Side-chain recognition between a nanobody and an NTF2 fold immunity protein

The surface covered by this nanobody was a stretch of β-sheet and its adjoining loops on an NTF2 fold immunity protein from Bacteroidota. All structures and effects on binding described here were computed, not measured, and may be mistaken.

Target sequence, possibly one domain of the protein: MSKKETLVNPNPEIDGYISNAETAIKIAEAVWLPIYGEGIYNKKPFKAELKDSIWVVEGTVSPDKLGGAPYLRIQKKDGKILEVTHFQ

Starting nanobody: QVQLQESGGGLVQPGGSLRLSCAASGSISNVFLSGWYRQTPGNQRELVATIMALGSTNYADSLKGRFTISRENAENTVYLQMNSLKPEDTAIYYCKYVAVRGVGNQYHYWGQGTQVTVSS

Predicted structure:
């Protein structure tokens, strides 16, 4: 006899696996950290906004003269990484 | 070929205000940072303000809250509101856009500059 599991997000295949800003930020941190190192945590807070089914995630620009912060675009549906950069 | 064009510069008295605008002549995909820099003769360009795609801003400390950077995403236009202008704000103001493709492929675009002169 089979059971259907109970899902907090019942339709991830339709609504997208990256369902909220907090999830997008966690993925961005995991991608940035091995590329740019722990210095990314000097650029908090991290923010995410959904634009046309793509999460845009960025850090906060430092007050020093270097300017810029880490940046990432990731598809909501399946987590495909579209762009990654850090201004500095 | 995309070109940035500043507008809104000119002559203003001390204490006055100006609003600078920067518009691109074509489409630039994935602009993640925009900003304003200024330059006086014999000196390097200095940062005035930057804004990232989600609105995070940074300002040179010397401006003390007199300048505000903003952006209108629908028209891909960046603005600099300059209040309480002083003679030392006299400079050529340049806008800058930075776009990205893939991993770390940054494209830097500079405007031609607009003169701001603050004088009695």
């Amino acid at each position: 006899m089979s059971k259907k599991e109970t899902l907090v997000n019942p339709n991830p295949e339709i609504d997208g696996y990256i369902s909220n800003a907090e999830t997008a930020i966690k993925i961005a941190e995991a991608v940035w950290l091995p590329i740019y190192g722990e210095g990314i945590y000097n650029k908090k807070p991290f923010k995410a906004e959904l634009k046309d089914s793509i999460w845009v995630v960025e850090g906060t620009v430092s007050p020093d003269k270097l300017g810029g912060a880490p940046y990432l675009r990731i598809q909501k549906k399946d987590g495909k990484i579209l762009e990654v950069t850090h201004f500095q | 070929q995309v070109q940035l064009q500043e507008s809104g510069g000119g002559l203003v008295q001390p204490g006055g205000s100006l609003r600078l605008s920067c518009a691109a002549s074509g489409s630039i995909s994935n602009v993640f940072l925009s900003g304003w820099y200024r330059q006086t003769p014999g000196n390097q360009r200095e940062l005035v303000a930057t804004i990232m795609a989600l609105g995070s801003t940074n300002y040179a400390d010397s401006l003390k809250g007199r300048f505000t950077i903003s952006r209108e995403n629908a028209e891909n236009t960046v603005y600099l509101q300059m209040n309480s202008l002083k003679p030392e704000d006299t400079a050529i103001y340049y806008c800058k856009y930075v776009a990205v493709r893939g991993v770390g492929n940054q494209y830097h675009y500079w405007g031609q500059g607009t003169q701001v002169t603050v004088s009695s």

Residues are numbered sequentially along each chain, not by an antibody scheme. The binder's CDR2 lay over target strand residues K47, E49, V56 and E58 and the loop around V61. CDR1 faced target Y71, R73, E83 and F87, while CDR3 followed the strand from E83 to H86. Each mutant was made from, and compared with, the best design so far, called the template.

1. The mutation G104→A added a methyl group in CDR3, where the glycine shared a backbone hydrogen bond with target V84. The mutant ranked worse, and the template stayed. Alanine preserved that bond but found no new partner, and binder S56 lost its hydrogen bond to the backbone of target V61. The methyl may have taken up room without offering anything in return, though the contacts gave no clear explanation.

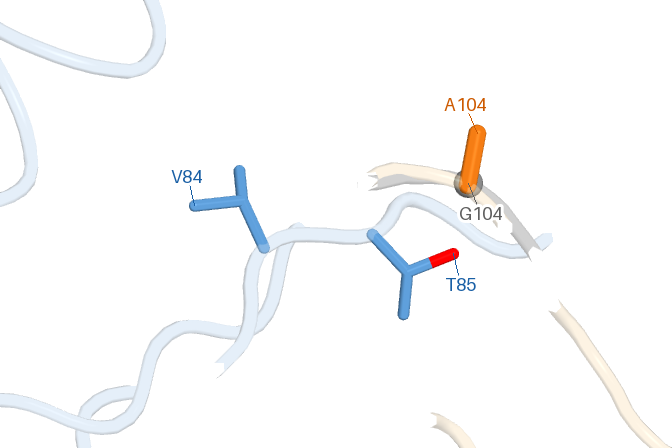
G104→A beside target V84 and T85, with the old side chain in gray, the new one in orange and target residues in blue. In every panel, a dashed line is a polar contact in that particular model; the text follows the consensus of the predictions, so the two can differ.

2. K96→R and G102→D were made together in CDR3. The lysine had only grazed target F87, and the glycine had a backbone hydrogen bond with target V84. Predicted affinity fell, and neither mutation was kept. R96 rested against F87, but D102 gave up the backbone bond and only brushed target L82, E83 and V84; the S56 bond also disappeared. Weaker strand pairing was a plausible cause, but the two mutations could not be judged separately.

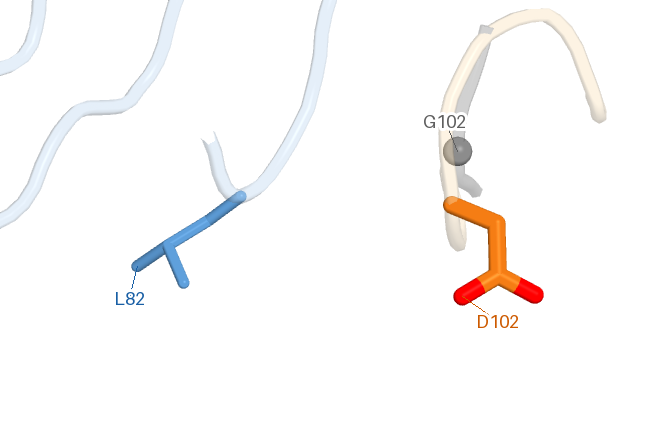
G102→D near target L82.

3. L54→N put a polar amide in CDR2. The leucine had lain against target K47, A48, E49, V56 and E58, with its backbone hydrogen-bonded to K47 and E58. This mutant scored far below the template and was dropped. No binding arrangement could be predicted reliably. Leucine probably fitted a shallow seat formed by V56 and the hydrocarbon stems of the charged residues, which asparagine would fill poorly.

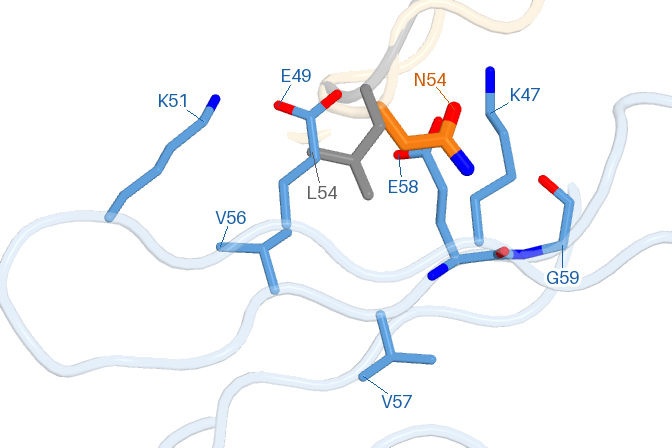
L54→N laid onto the template's pose, with target K47, E49, V56 and E58 among the residues drawn.

4. In CDR1, F32→D exchanged a ring that touched target Y71, T85 and F87 for a small acid. The ranking hardly moved, so the template was retained. D32 touched and hydrogen-bonded to Y71 but came close to the like charge of target E83. Binder M52 gained contact with Y71 and F87, and binder A53 with Y71. Meanwhile binder V100 left Y71, and the bonds from N30 to E83 and from S56 to V61 were lost. Gains and losses apparently balanced.

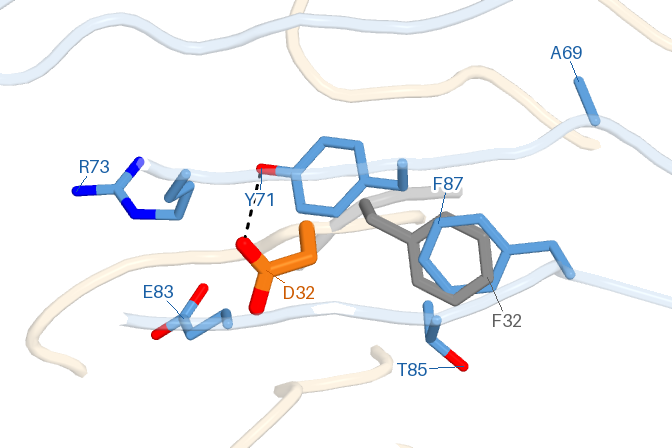
F32→D among target Y71, R73, E83, T85 and F87.

5. V103→Y and Q106→Y placed two aromatic rings in CDR3. The valine had touched target V84, and the glutamine had hydrogen-bonded to target T85 and the backbone of H86. The pair ranked lower and was not carried forward. Y103 reached target I35 as well as V84, and binder M52 met target Y71. Y106 lay against T85 and still bonded to it, but no longer to H86. That loss may have outweighed the added packing, although neither tyrosine was tested alone.

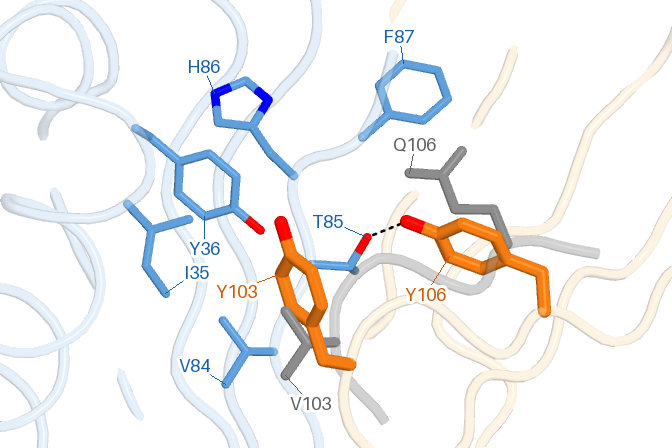
Q106→Y and V103→Y with target I35, Y36, V84, T85, H86 and F87.

6. L54→A shortened the leucine seated between target K47, E49, V56 and E58, while K96→R replaced the lysine at the edge of target F87. Predicted affinity dropped sharply, and the template stood. The complex was too uncertain for its contacts to be read. Given the asparagine mutant, removal of the leucine was the likelier cause, but a contribution from the arginine could not be excluded.

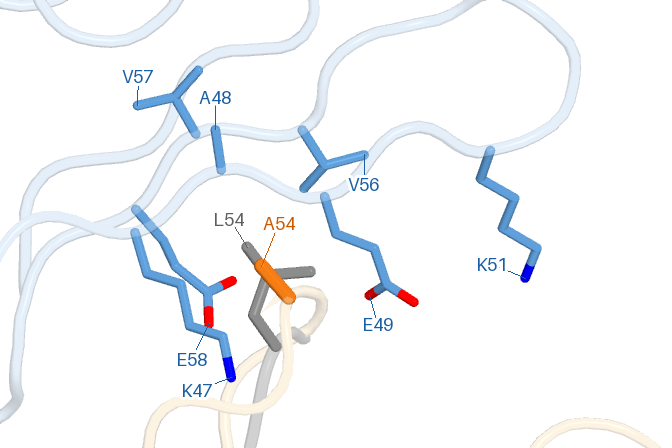
L54→A with target K47, A48, E49, V56 and E58.

7. L54→K offered a long, positively charged side chain to the same site, where the leucine touched the acidic target residues E49 and E58 along with K47. The mutant ranked far worse and was discarded. Again the model gave no dependable placement. Nearby acids did not make this a good site for lysine, which suggested that compact, branched hydrocarbon mattered more than charge pairing.

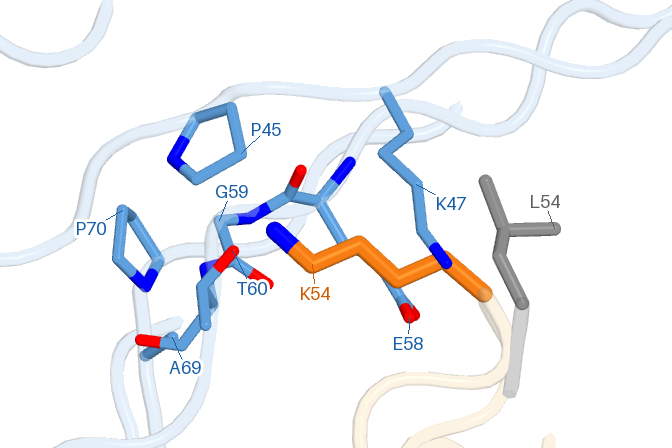
L54→K laid onto the template's pose, near target K47, E58, G59 and T60.

8. G104→D introduced an acid at the CDR3 glycine whose backbone paired with target V84. Predicted affinity rose, and this mutant became the template. D104 kept the V84 bond, rested against target Y36, and hydrogen-bonded to Y36, T85 and the backbone of H86. A short carboxylate can accept bonds from hydroxyl and backbone NH groups, which probably explained why it earned a place where alanine's methyl had not.

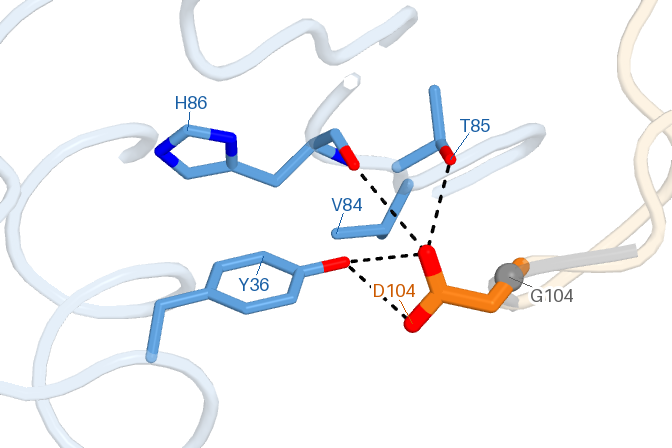
G104→D with target Y36, V84, T85 and H86.

9. A53→V enlarged a CDR2 residue whose contact had been a backbone hydrogen bond to target E58. The mutant scored above the template and replaced it, now carrying both V53 and D104. Valine retained the bond and added contact with target V56 and Y71. Its branched side chain seemed to fill unused space on the sheet, extending the nonpolar patch beside binder L54.

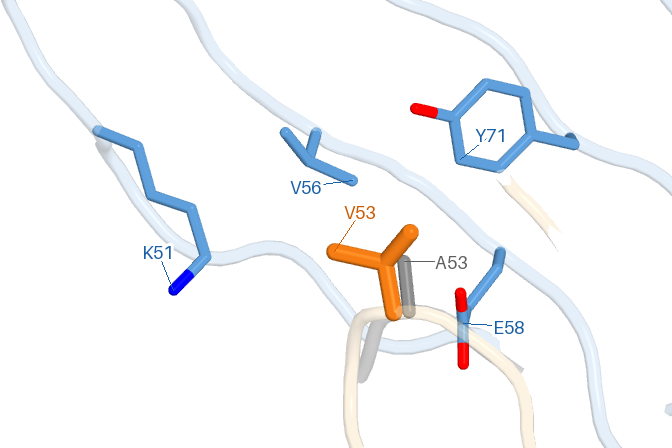
A53→V with target K51, V56, E58 and Y71.

10. G102→S added a small hydroxyl side chain at the other CDR3 position whose backbone bonded to target V84. Predicted affinity was essentially unchanged, and glycine was kept. S102 maintained the bond, and neighboring binder V103 settled against V84. The position appeared to contribute mainly through its backbone, which serine left paired and the earlier mutant containing aspartate had not.

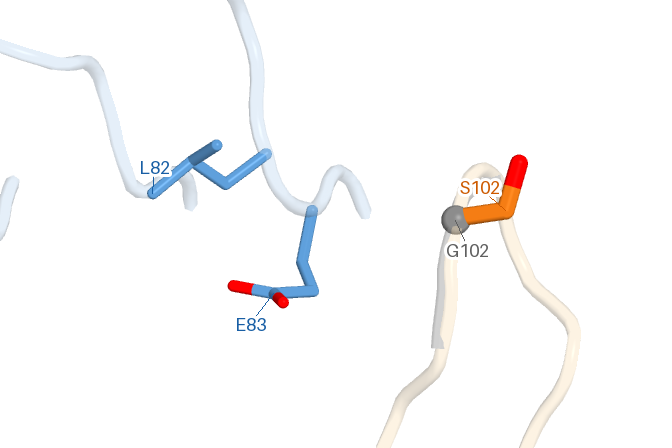
G102→S beside target L82 and E83.

11. S56→K lengthened a CDR2 residue that, in this template, only skimmed target K47, E58, G59, T60 and V61. It ranked worse, so serine remained. The lysine leaned on T60 but formed no salt bridge with E58. Confining a flexible, charged chain near target K47 may have cost more than the new contact returned.

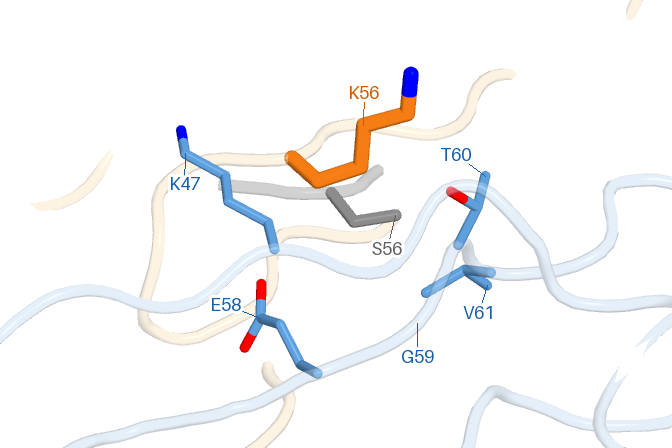
S56→K with target K47, E58, G59, T60 and V61.

12. N58→P replaced a CDR2 asparagine that lay against target V61. The mutant ranked level with the template and was not adopted. Proline touched the same valine and gained nothing else. The asparagine's amide therefore seemed dispensable, with simple surface contact being enough to match it.

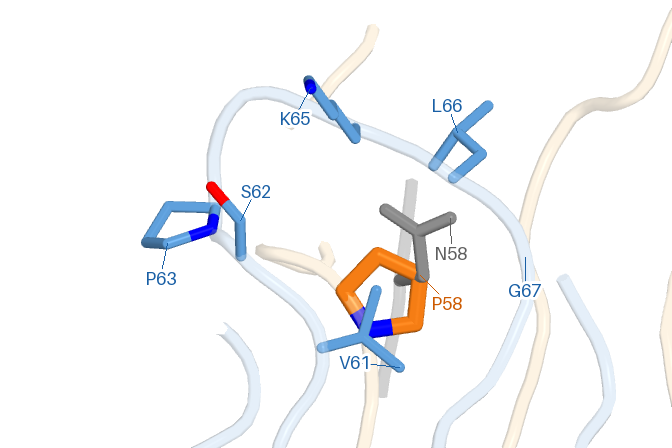
N58→P beside the target loop containing V61, S62, P63 and G67.

13. D104→R reversed the charge of the binder residue that touched and hydrogen-bonded to target Y36 and T85 and also bonded to the backbones of V84 and H86. Predicted affinity fell, and the aspartate stayed. R104 merely rested on V84. The backbone bond to V84 passed from binder G102 to V103, and binder V100 lost contact with target Y71. A long hydrogen-bond donor evidently could not stand in for a short acceptor, and the loop appeared to shift.

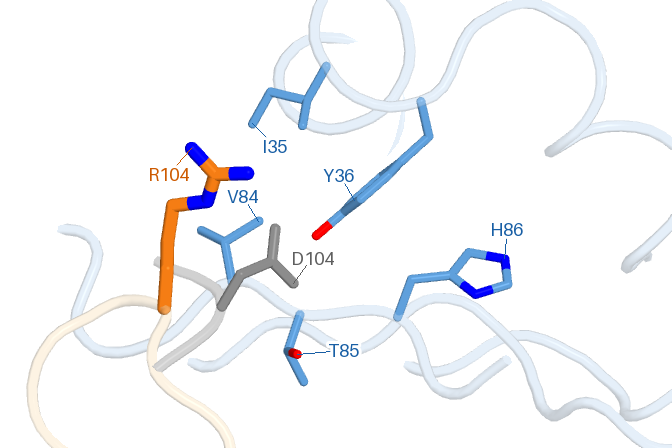
D104→R with target I35, Y36, V84, T85 and H86.

14. D104→K tried the other strongly basic side chain in place of the aspartate's links to target Y36, V84, T85 and H86. This mutant scored far below the template, which was left as it was. K104 made only glancing contact with V84, and binder N30 no longer lay against target E83. As with arginine, the likely cause was loss of the polar network, here without even appreciable packing to compensate.

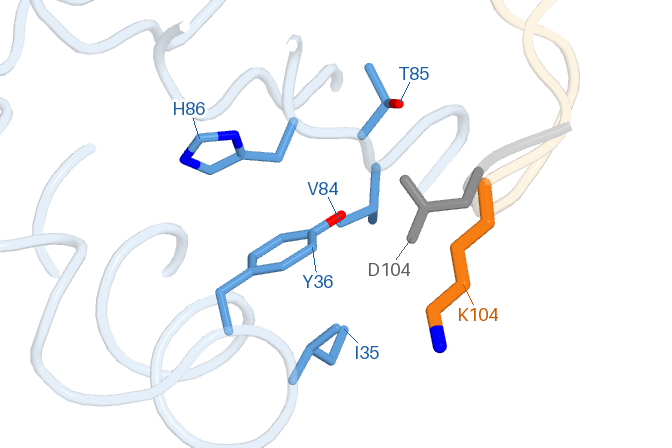
D104→K with target I35, Y36, V84, T85 and H86.

15. L54→Y and N58→R changed two CDR2 residues, the leucine seated around target V56 and the asparagine touching target V61. The double mutant ranked far lower and was set aside. Its position on the target could not be modelled with confidence. Tyrosine may have been too large and flat for the leucine's seat, in keeping with the other replacements there, but the effect of R58 remained unknown.

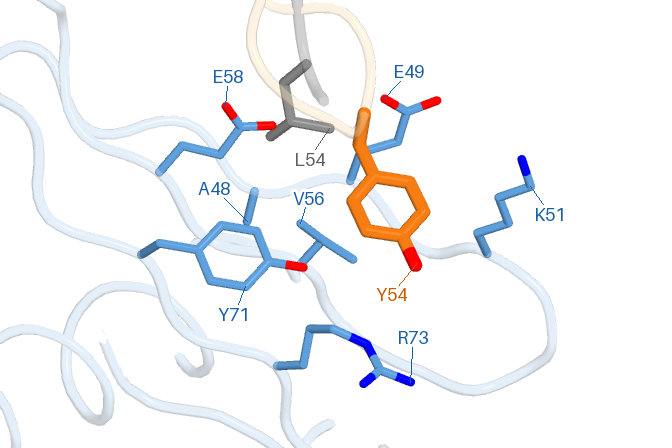
L54→Y with target E49, K51, V56, E58, Y71 and R73.

16. N58→Y and V103→Y put rings in CDR2 and CDR3, where the asparagine touched target V61 and the valine by now only brushed target V84. The mutant ranked higher and became the template. Y58 spread across target V61, S62, P63 and G67, and Y103 reached helix residue I35, while binder N30 lost some packing against target E83. Wider coverage at the edges of the site was the likely benefit. Neither mutation could take sole credit, and Y103 had also appeared in a lower-ranking pair on an earlier template.

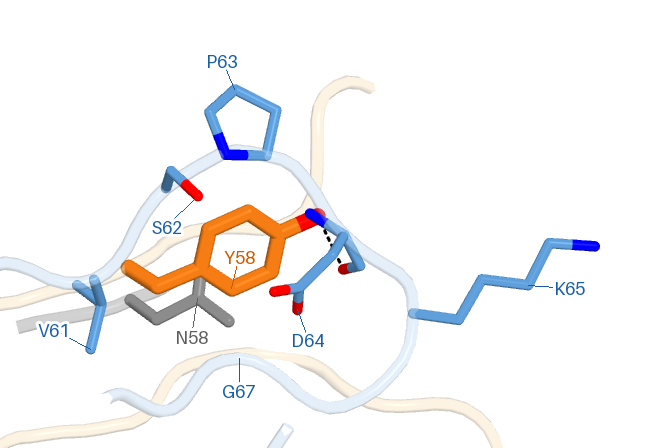
N58→Y along target V61, S62, P63, D64, K65 and G67.

That last template was the best design overall. It carried A53→V, N58→Y, V103→Y and G104→D, ranked far better than the starting nanobody, and had a confidently predicted interface.

Final nanobody: QVQLQESGGGLVQPGGSLRLSCAASGSISNVFLSGWYRQTPGNQRELVATIMVLGSTYYADSLKGRFTISRENAENTVYLQMNSLKPEDTAIYYCKYVAVRGYDNQYHYWGQGTQVTVSS

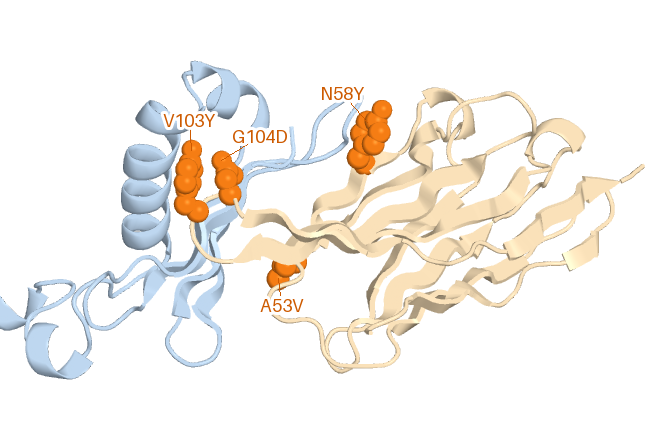
The final complex, with the target in pale blue, the binder in pale orange and side chains that differ from the start as orange spheres.

For this target, the predictions favored a compact nonpolar pair in CDR2: leucine at binder position 54, seated among target K47, E49, V56 and E58, and valine at 53, against target V56 and Y71. In CDR3 they favored aspartate at 104, accepting hydrogen bonds from target Y36 and T85, with the backbones of 102 and 104 paired to target V84. Glycine or serine served at 102. Tyrosines at 58 and 103 were favored together, covering the target's V61 loop and I35. Binder F32, L33 and V98 shared target F87, although position 32 also tolerated aspartate, and N30 and Q106 supplied further hydrogen bonds.

The predictions argued most strongly against replacing L54 or putting a basic residue at 104. They also disfavored alanine at 104 and lysine at 56 and, less certainly because each came with a second mutation, aspartate at 102 and tyrosine at 106.